The target is a bacterial polymerase nucleotidyl transferase domain-containing protein.

Target sequence: MQTAALDLPAEQIAEFCRKWQIQRLWLFGSVLRDDVSPHSDVDVLVEFAPEARWNLLDLAGIEQELSALIGRTVDLVDRQSVEQSDNWIRRQHILATARLWYAAR

Starting nanobody, numbered sequentially along the chain: EVQLVESGGGLVQAGGSLGLSCSASGLTSDLLLMGWYRQAPGKQREFVARIYIDGDIDYADTVKGRFTISRDNAKNTVYLQMNSLKPEDTAVYYCSSEDEFLNDYWGQGTLVTVSS

This is the structural model for those sequences.
């Protein structure tokens, strides 16, 4: 798998997403820009399958596992919380700039 | 070679409606999403709407409630129904898609002009 700032095995990302019942995974924010630092967090938007029932400790664990997998600190943002937020400026920016990284079939 | 071809652009009065379509050809794999972006003169390209292979849909807040995206998988065609059009909707509208290998495809664009 190639992205502008990341060198990842696509099979490992797909297995991770199936394990955690992830429907779609996107990259957004600084990782998509040419000014990315190797120390910058990687902003990841996640949408879970409707049957997924993850609590806050699970989300922290998912974030840490993905961080270990890609070798960068991940800031995991749940799509449902973005959709429910009244911060429409941030929601619009994320949706407009996000690049699809994984989608379940 | 994958090609996306838009049609349906034109001149419409404010408050009116217009339908856009985009057909994909030359496909060697499934398209995971199809969508629309637009670019007004002197402005950056902005997201309008996208529809995923499973039928889920995203809209930009500026068009939500006025625009409707739909997809015909048998024809590999995406549609954008635009209602209650405003002069600020004037732009070149671009069809876009992403395949299962994460390749991006873009159409050449179709001009929509909304006059007062």
């Amino acid at each position: 798998m190639q992205t502008a700032a990341l060198d990842l095995p696509a099979e490992q990302i797909a297995e991770f997403c199936r394990k955690w019942q992830i429907q779609r995974l996107w990259l957004f924010g600084s990782v998509l820009r040419d000014d990315v630092s190797p120390h910058s967090d990687v902003d990841v938007l996640v949408e879970f399958a409707p049957e997924a029932r993850w609590n806050l400790l699970d989300l922290a664990g998912i974030e840490q596992e993905l961080s270990a997998l890609i070798g960068r600190t991940v800031d995991l943002v749940d799509r449902q919380s973005v959709e429910q937020s009244d911060n429409w400026i941030r929601r619009q920016h994320i949706l407009a700039t996000a690049r699809l990284w994984y989608a379940a079939r | 070679e994958v090609q996306l071809v838009e049609s349906g652009g034109g001149l419409v009065q404010a408050g009116g409606s217009l339908g856009l379509s985009c057909s994909a050809s030359g496909l060697t794999s499934d398209l995971l999403l199809m969508g629309w972006y637009r670019q007004a003169p002197g402005k950056q390209r902005e997201f309008v709407a996208r529809i995923y292979i499973d039928g889920d849909i995203d809209y930009a807040d500026t068009v939500k409630g006025r625009f409707t995206i739909s997809r015909d998988n048998a024809k590999n065609t995406v549609y954008l129904q635009m209602n209650s059009l405003k002069p600020e909707d004037t732009a070149v509208y671009y069809c876009s898609s992403e395949d299962e290998f994460l390749n991006d495809y873009w159409g050449q664009g179709t001009l929509v002009t909304v006059s007062s």

All structures and binding outcomes here are computed estimates, and none has been measured.

## Positions 30 and 58

What happens when binder aspartate 30 goes to tryptophan and aspartate 58 to valine?

Prediction: A loss, with the nanobody no longer placed reliably. Asp30 in CDR1 has no lasting contact, but Asp58 in CDR2 forms a salt bridge with the target's Arg79, which valine cannot do. The starting design remains the current lead.

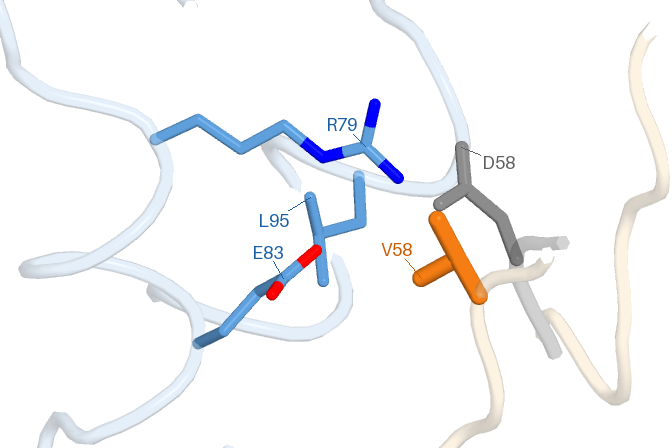
Aspartate 58 to valine near target Arg79, Glu83 and Leu95, with the old side chain gray, the new one orange and target residues blue. Throughout, dashed lines are the polar contacts of just the one model drawn; a bond that most other predictions lack is treated as absent in the text.

## Positions 32 and 102

Does changing leucine 32 to aspartate and leucine 102 to histidine help?

Prediction: The pair is expected to hurt, and the binding mode becomes uncertain. Leu32 rests on the target's Leu100, and Leu102 in CDR3 on its Met1 and Trp101. Polar replacements probably suit these greasy surfaces poorly.

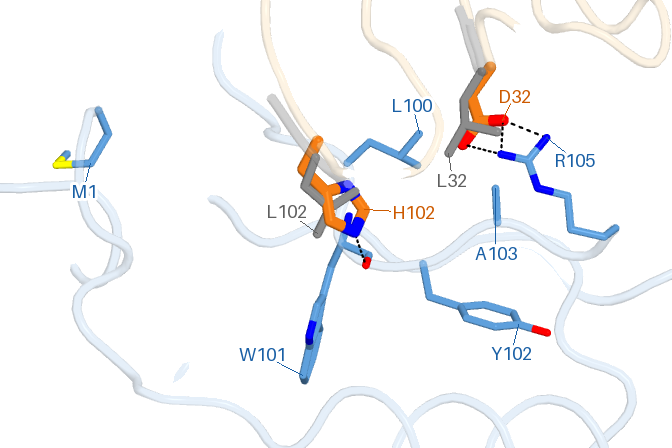
Leucine 32 to aspartate and leucine 102 to histidine near target Met1, Leu100 and Trp101.

## Positions 33 and 104

How about leucine 33 to phenylalanine with aspartate 104 to glutamate?

Prediction: This candidate comes out behind, with no dependable placement. Leu33 lies against the target's Leu100, while Asp104 pairs with its Arg99. Glutamate keeps the charge, so the bulky ring is the likelier, though untested, cause.

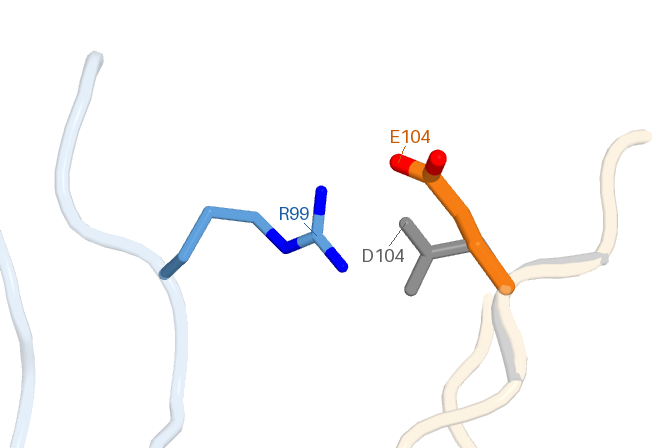
Aspartate 104 to glutamate near target Arg99, overlaid on the earlier design's pose.

## Positions 50 and 56

Can CDR2 take arginine 50 to lysine and aspartate 56 to histidine?

Prediction: A loss, leaving the complex poorly defined. Arg50 hydrogen-bonds to the backbone of target Leu95, and Asp56 pairs with target Arg24. Histidine would ease repulsion from the target's Glu47 but forfeit that salt bridge, while lysine has less reach than arginine.

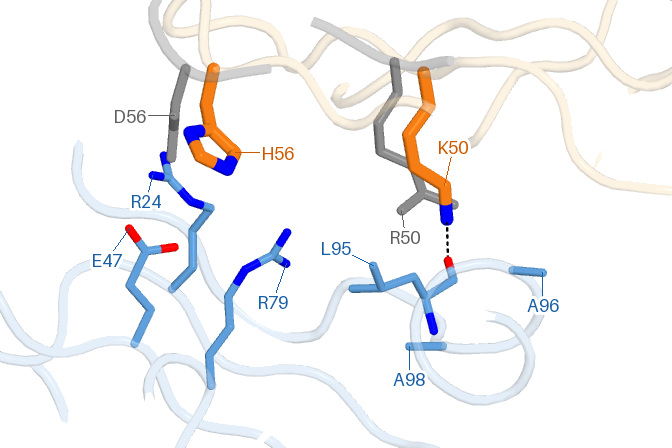
Arginine 50 to lysine and aspartate 56 to histidine near target Arg24, Glu47 and Leu95.

## Position 54

What does aspartate 54 to glutamine do alone?

Prediction: It is expected to hurt, and no convincing arrangement emerges. Asp54 hydrogen-bonds to the target's Gln23 and forms a salt bridge with its Arg24. Glutamine can still hydrogen-bond but is neutral and longer, suggesting that charge or fit matters here.

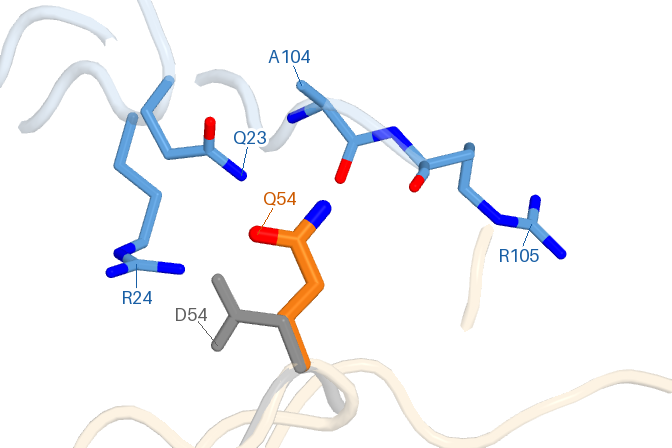
Aspartate 54 to glutamine near target Gln23 and Arg24, superimposed on the earlier pose.

## Position 100

Is glutamate 100 to tryptophan a useful swap in CDR3?

Prediction: The mutation comes out behind, with the docking in doubt. The binder's Glu100 pairs with Arg105, the target's last residue. A large neutral ring apparently cannot make up for that attraction.

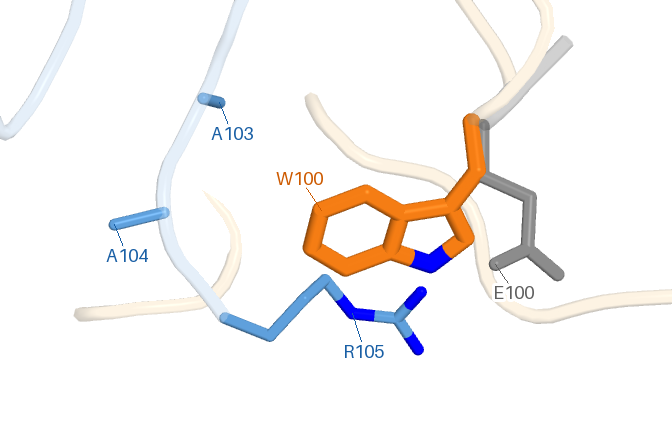
Glutamate 100 to tryptophan near target Ala103, Ala104 and Arg105, laid onto the earlier pose.

## Positions 54 and 102

What follows from aspartate 54 to tyrosine plus leucine 102 to isoleucine?

Prediction: A loss, without a trustworthy model of the complex. Tyrosine removes the charge facing target Arg24, as glutamine does. Isoleucine stays hydrophobic but branches earlier, which may alter the fit against target Met1 and Trp101.

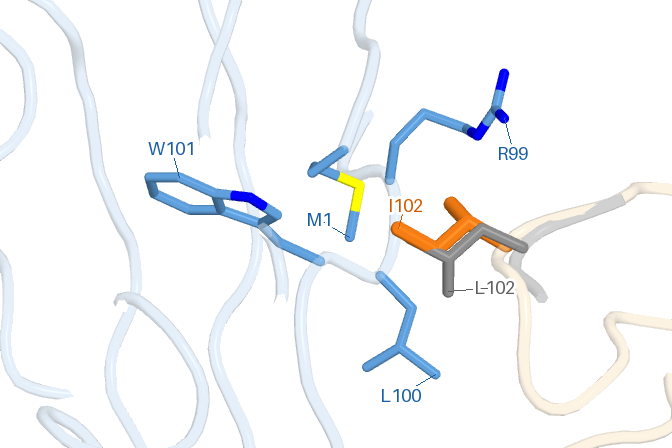
Leucine 102 to isoleucine near target Met1, Leu100 and Trp101, overlaid on the earlier pose.

## Position 98

How does glutamate 98 to glutamine fare?

Prediction: A gain, making this the current lead. Glu98 in CDR3 simply rests against the target's Leu100, whereas Gln98 hydrogen-bonds to that residue's backbone. The amide can donate a hydrogen bond and avoids placing a charge beside a hydrophobic side chain, both plausible benefits.

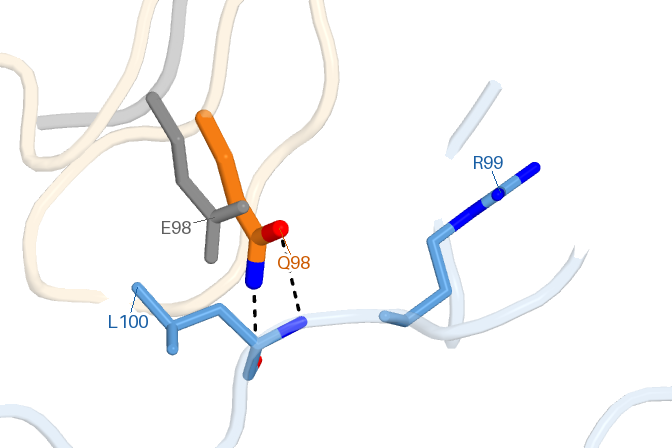
Glutamate 98 to glutamine beside target Arg99 and Leu100.

## Positions 52 and 98

What if tyrosine 52 goes to phenylalanine and glutamine 98 to tryptophan?

Prediction: A large loss, and the nanobody's position becomes unclear. Tyr52 lies against the target's Arg24 and Trp26 and hydrogen-bonds to the latter. Phenylalanine lacks its hydroxyl, and tryptophan replaces the amide bonded to target Leu100. Either could be responsible.

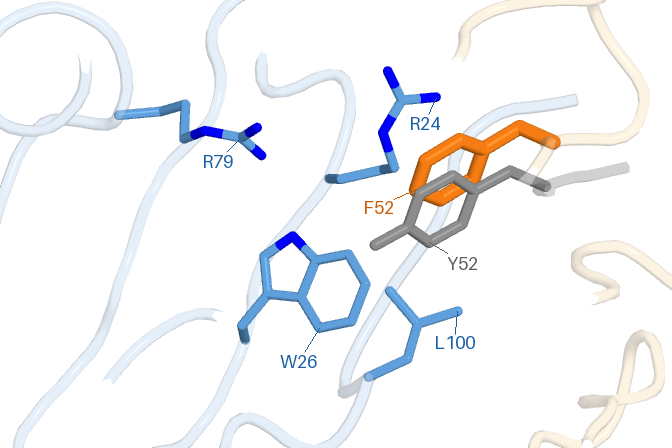
Tyrosine 52 to phenylalanine near target Arg24 and Trp26.

## Positions 33 and 57

Where do leucine 33 to valine and isoleucine 57 to tyrosine take the design?

Prediction: The candidate comes out ahead and becomes the current lead. Val33 only grazes the target's Leu100, where leucine sits snugly. Tyr57 brushes its Arg79, where isoleucine has no steady partner. These light contacts do not explain the gain or show which mutation supplies it.

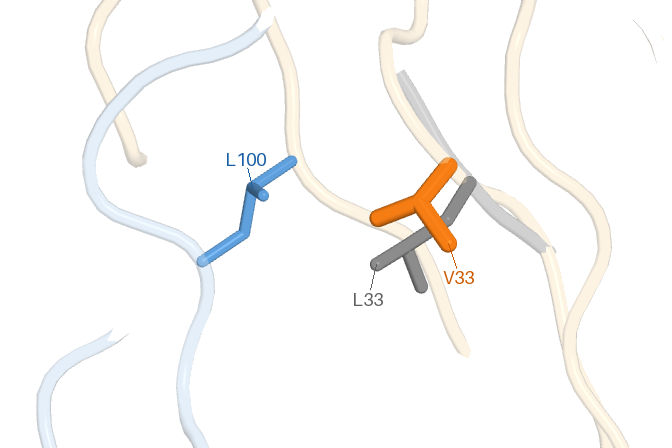
Leucine 33 to valine beside target Leu100.

## Positions 30 and 54

Is there anything to gain from aspartate 30 to phenylalanine with aspartate 54 to serine?

Prediction: The pair is expected to hurt badly, and no reliable complex is found. In the current lead, Asp30 pairs with the target's Arg105 and Asp54 with its Arg24. Neither replacement is charged, so both salt bridges are forfeited.

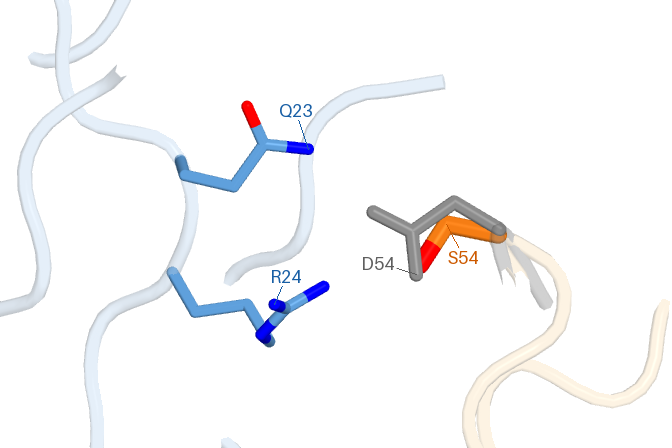
Aspartate 54 to serine near target Gln23 and Arg24, superimposed on the earlier pose.

## Positions 52 and 102

What comes of tyrosine 52 to aspartate and leucine 102 to methionine?

Prediction: A large loss. Asp52 gains a salt bridge with target Arg24 but gives up tyrosine's contacts with target Trp26, which the binder's Val33 and Arg50 now touch. Met102 spreads across the target's Met1, Leu100 and Trp101 but loses a backbone hydrogen bond to its Arg99. The added contacts apparently do not replace the lost ones.

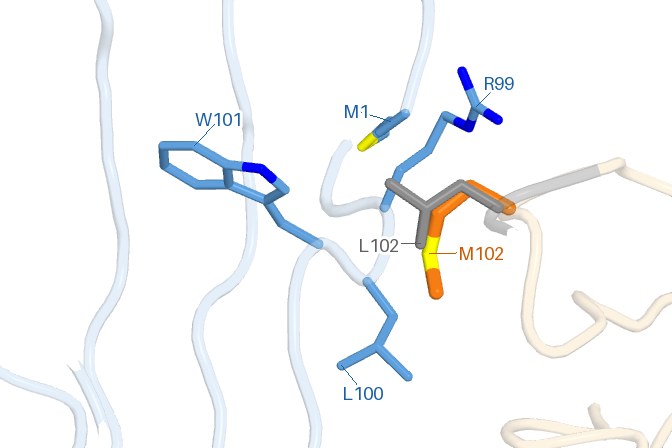
Leucine 102 to methionine among target Met1, Arg99, Leu100 and Trp101.

## Positions 50 and 52

How does CDR2 respond to arginine 50 to lysine and tyrosine 52 to alanine?

Prediction: This candidate falls behind. Lys50 loses the hydrogen bond to target Leu95, and Ala52 leaves target Arg24 and Trp26, just skimming Leu100. The nanobody shifts, gaining some contacts but breaking the salt bridge between its Asp58 and target Arg79. The two original residues may together hold it in register.

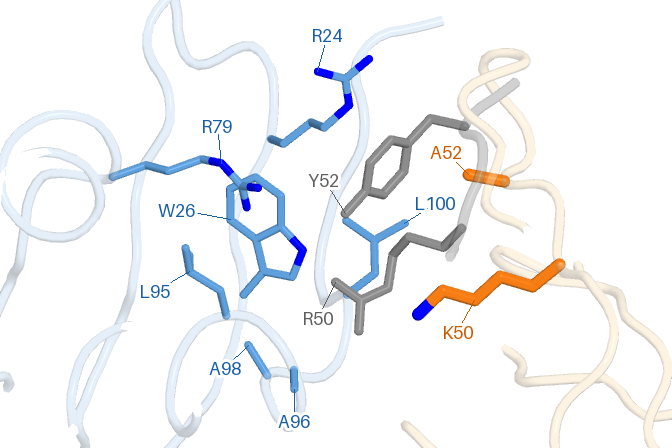
Arginine 50 to lysine and tyrosine 52 to alanine near target Arg24, Trp26 and Leu95.

## Position 58

What is the effect of aspartate 58 to leucine alone?

Prediction: It is expected to hurt greatly. Leu58 nestles against the target's Arg79 and Leu95, but the salt bridge with Arg79 is gone. Hydrophobic contact seems a poor substitute for charge here.

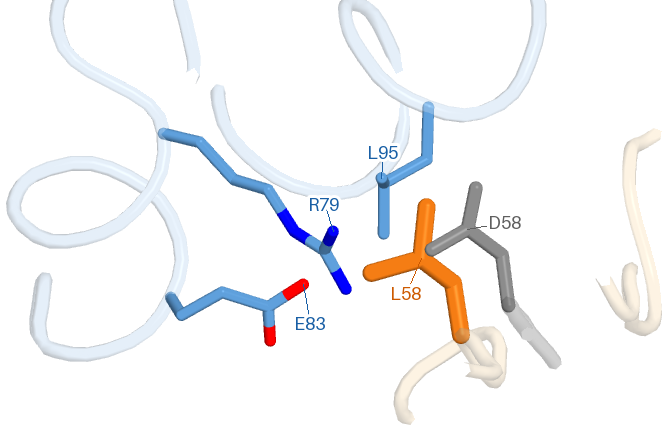
Aspartate 58 to leucine near target Arg79, Glu83 and Leu95.

## A ring at position 58

And what about aspartate 58 to tyrosine?

Prediction: A large loss, with no settled binding mode. An aromatic ring can stack on arginine, but tyrosine is bulky and lacks the negative charge that target Arg79 appears to favor.

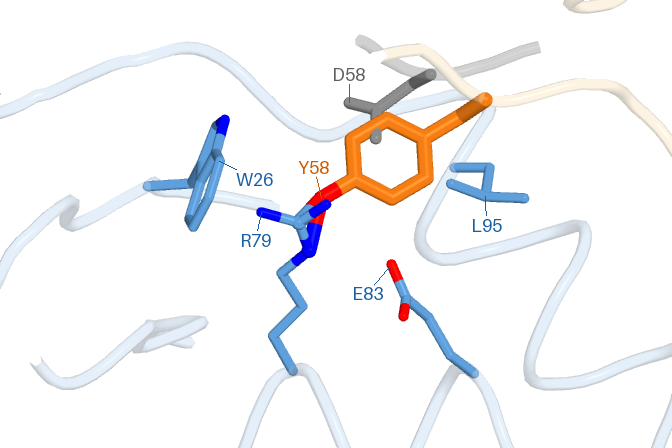
Aspartate 58 to tyrosine near target Trp26, Arg79, Glu83 and Leu95.

## Positions 52 and 58

Does tyrosine 52 to aspartate work alongside aspartate 58 to serine?

Prediction: The candidate comes out far behind. Asp52 pairs with target Arg24 but abandons Trp26, and Ser58 offers target Arg79 a hydrogen bond in place of a salt bridge. The binder's Glu100 also loses its link to target Arg105. Staying polar at position 58 does not rescue this combination.

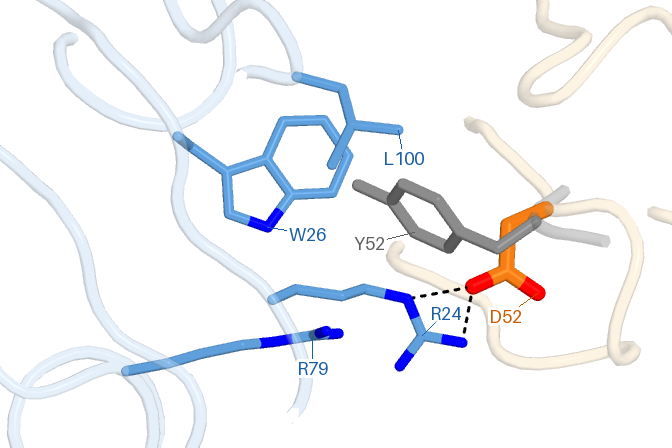
Tyrosine 52 to aspartate near target Arg24 and Trp26.

## Positions 53 and 104

What results from isoleucine 53 to aspartate with aspartate 104 to glutamate?

Prediction: A gain, and this candidate becomes the current lead. Ile53 has no stable contact, whereas Asp53 forms a salt bridge with target Arg24. Glu104 keeps the pairing with target Arg99. Elsewhere, the binder's Asp58 settles against target Leu95, and its Leu102 loses a backbone hydrogen bond to Arg99. The new salt bridge may drive the gain, but neither mutation is tested alone.

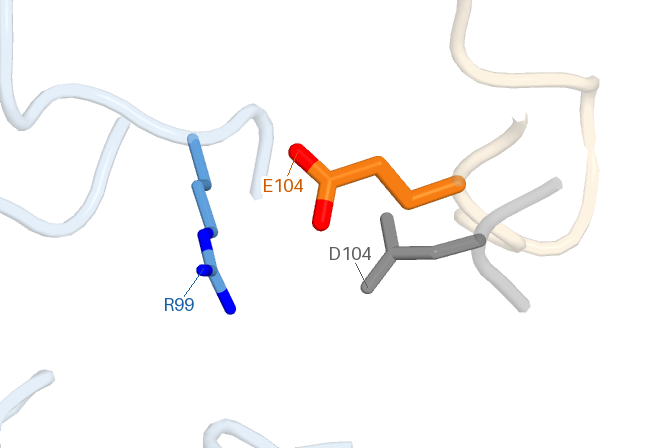
Aspartate 104 to glutamate beside target Arg99.

## Positions 57 and 103

How do tyrosine 57 to isoleucine and asparagine 103 to aspartate compare?

Prediction: They are expected to hurt, so the current lead stays. Tyr57 now makes a backbone hydrogen bond to target Arg79, which Ile57 hardly reaches. Binder position 103 has no steady contact either way. Tyrosine may help position the backbone, though the added charge could also matter.

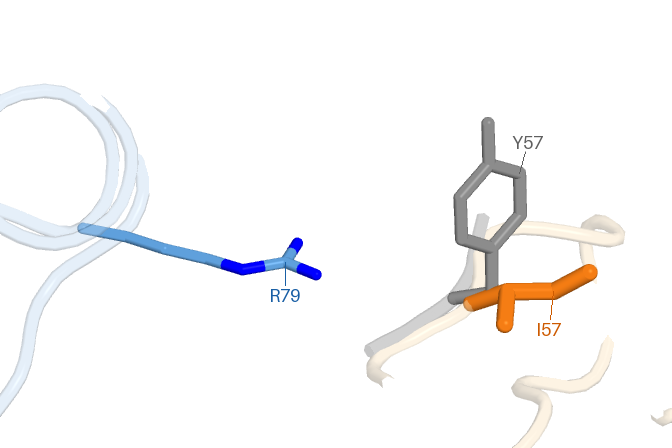
Tyrosine 57 to isoleucine beside target Arg79.

## What the predictions favor

The best design carries leucine 33 to valine, isoleucine 53 to aspartate, isoleucine 57 to tyrosine, glutamate 98 to glutamine and aspartate 104 to glutamate. It comes out far ahead of the start in the prediction, with a confidently modelled interface.

Final sequence: EVQLVESGGGLVQAGGSLGLSCSASGLTSDLLVMGWYRQAPGKQREFVARIYDDGDYDYADTVKGRFTISRDNAKNTVYLQMNSLKPEDTAVYYCSSQDEFLNEYWGQGTLVTVSS

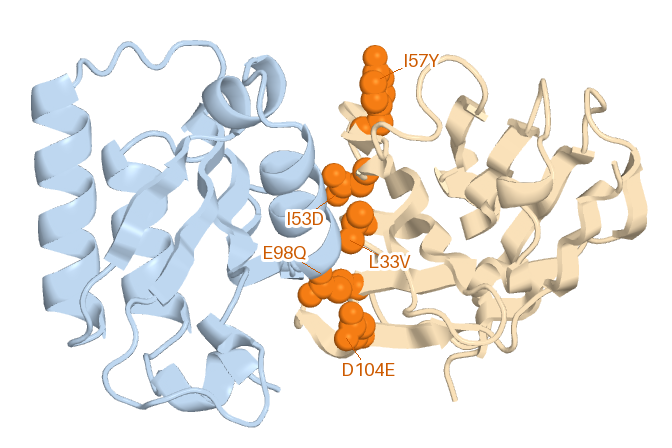
The final complex, with the target pale blue, the binder pale orange and side chains that differ from the start as orange spheres.

The predictions favor acids facing the target's arginines: binder Asp53 and Asp54 at Arg24, Asp56 and Asp58 at Arg79, Asp61 at Arg91, and Glu104 at Arg99. Single mutations support this most directly at positions 54 and 58.

On the target's strands, they favor binder Tyr52 against Trp26, moderately sized hydrophobic residues at binder positions 32, 33 and 102 around Leu100 and Trp101, and neutral Gln98 bonded to the backbone of Leu100. On the helical side, binder Phe47 covers target Leu95 and Ala96, Arg50 bonds to the backbone of Leu95, and the backbone of Tyr57 bonds to target Arg79.

They disfavor neutral replacements for binder Asp54, Asp58 or Glu100, and every candidate that replaces Arg50 or Tyr52 falls behind, though always with a second mutation. Above all, avoid trading a salt bridge for bulk or extra hydrophobic contact.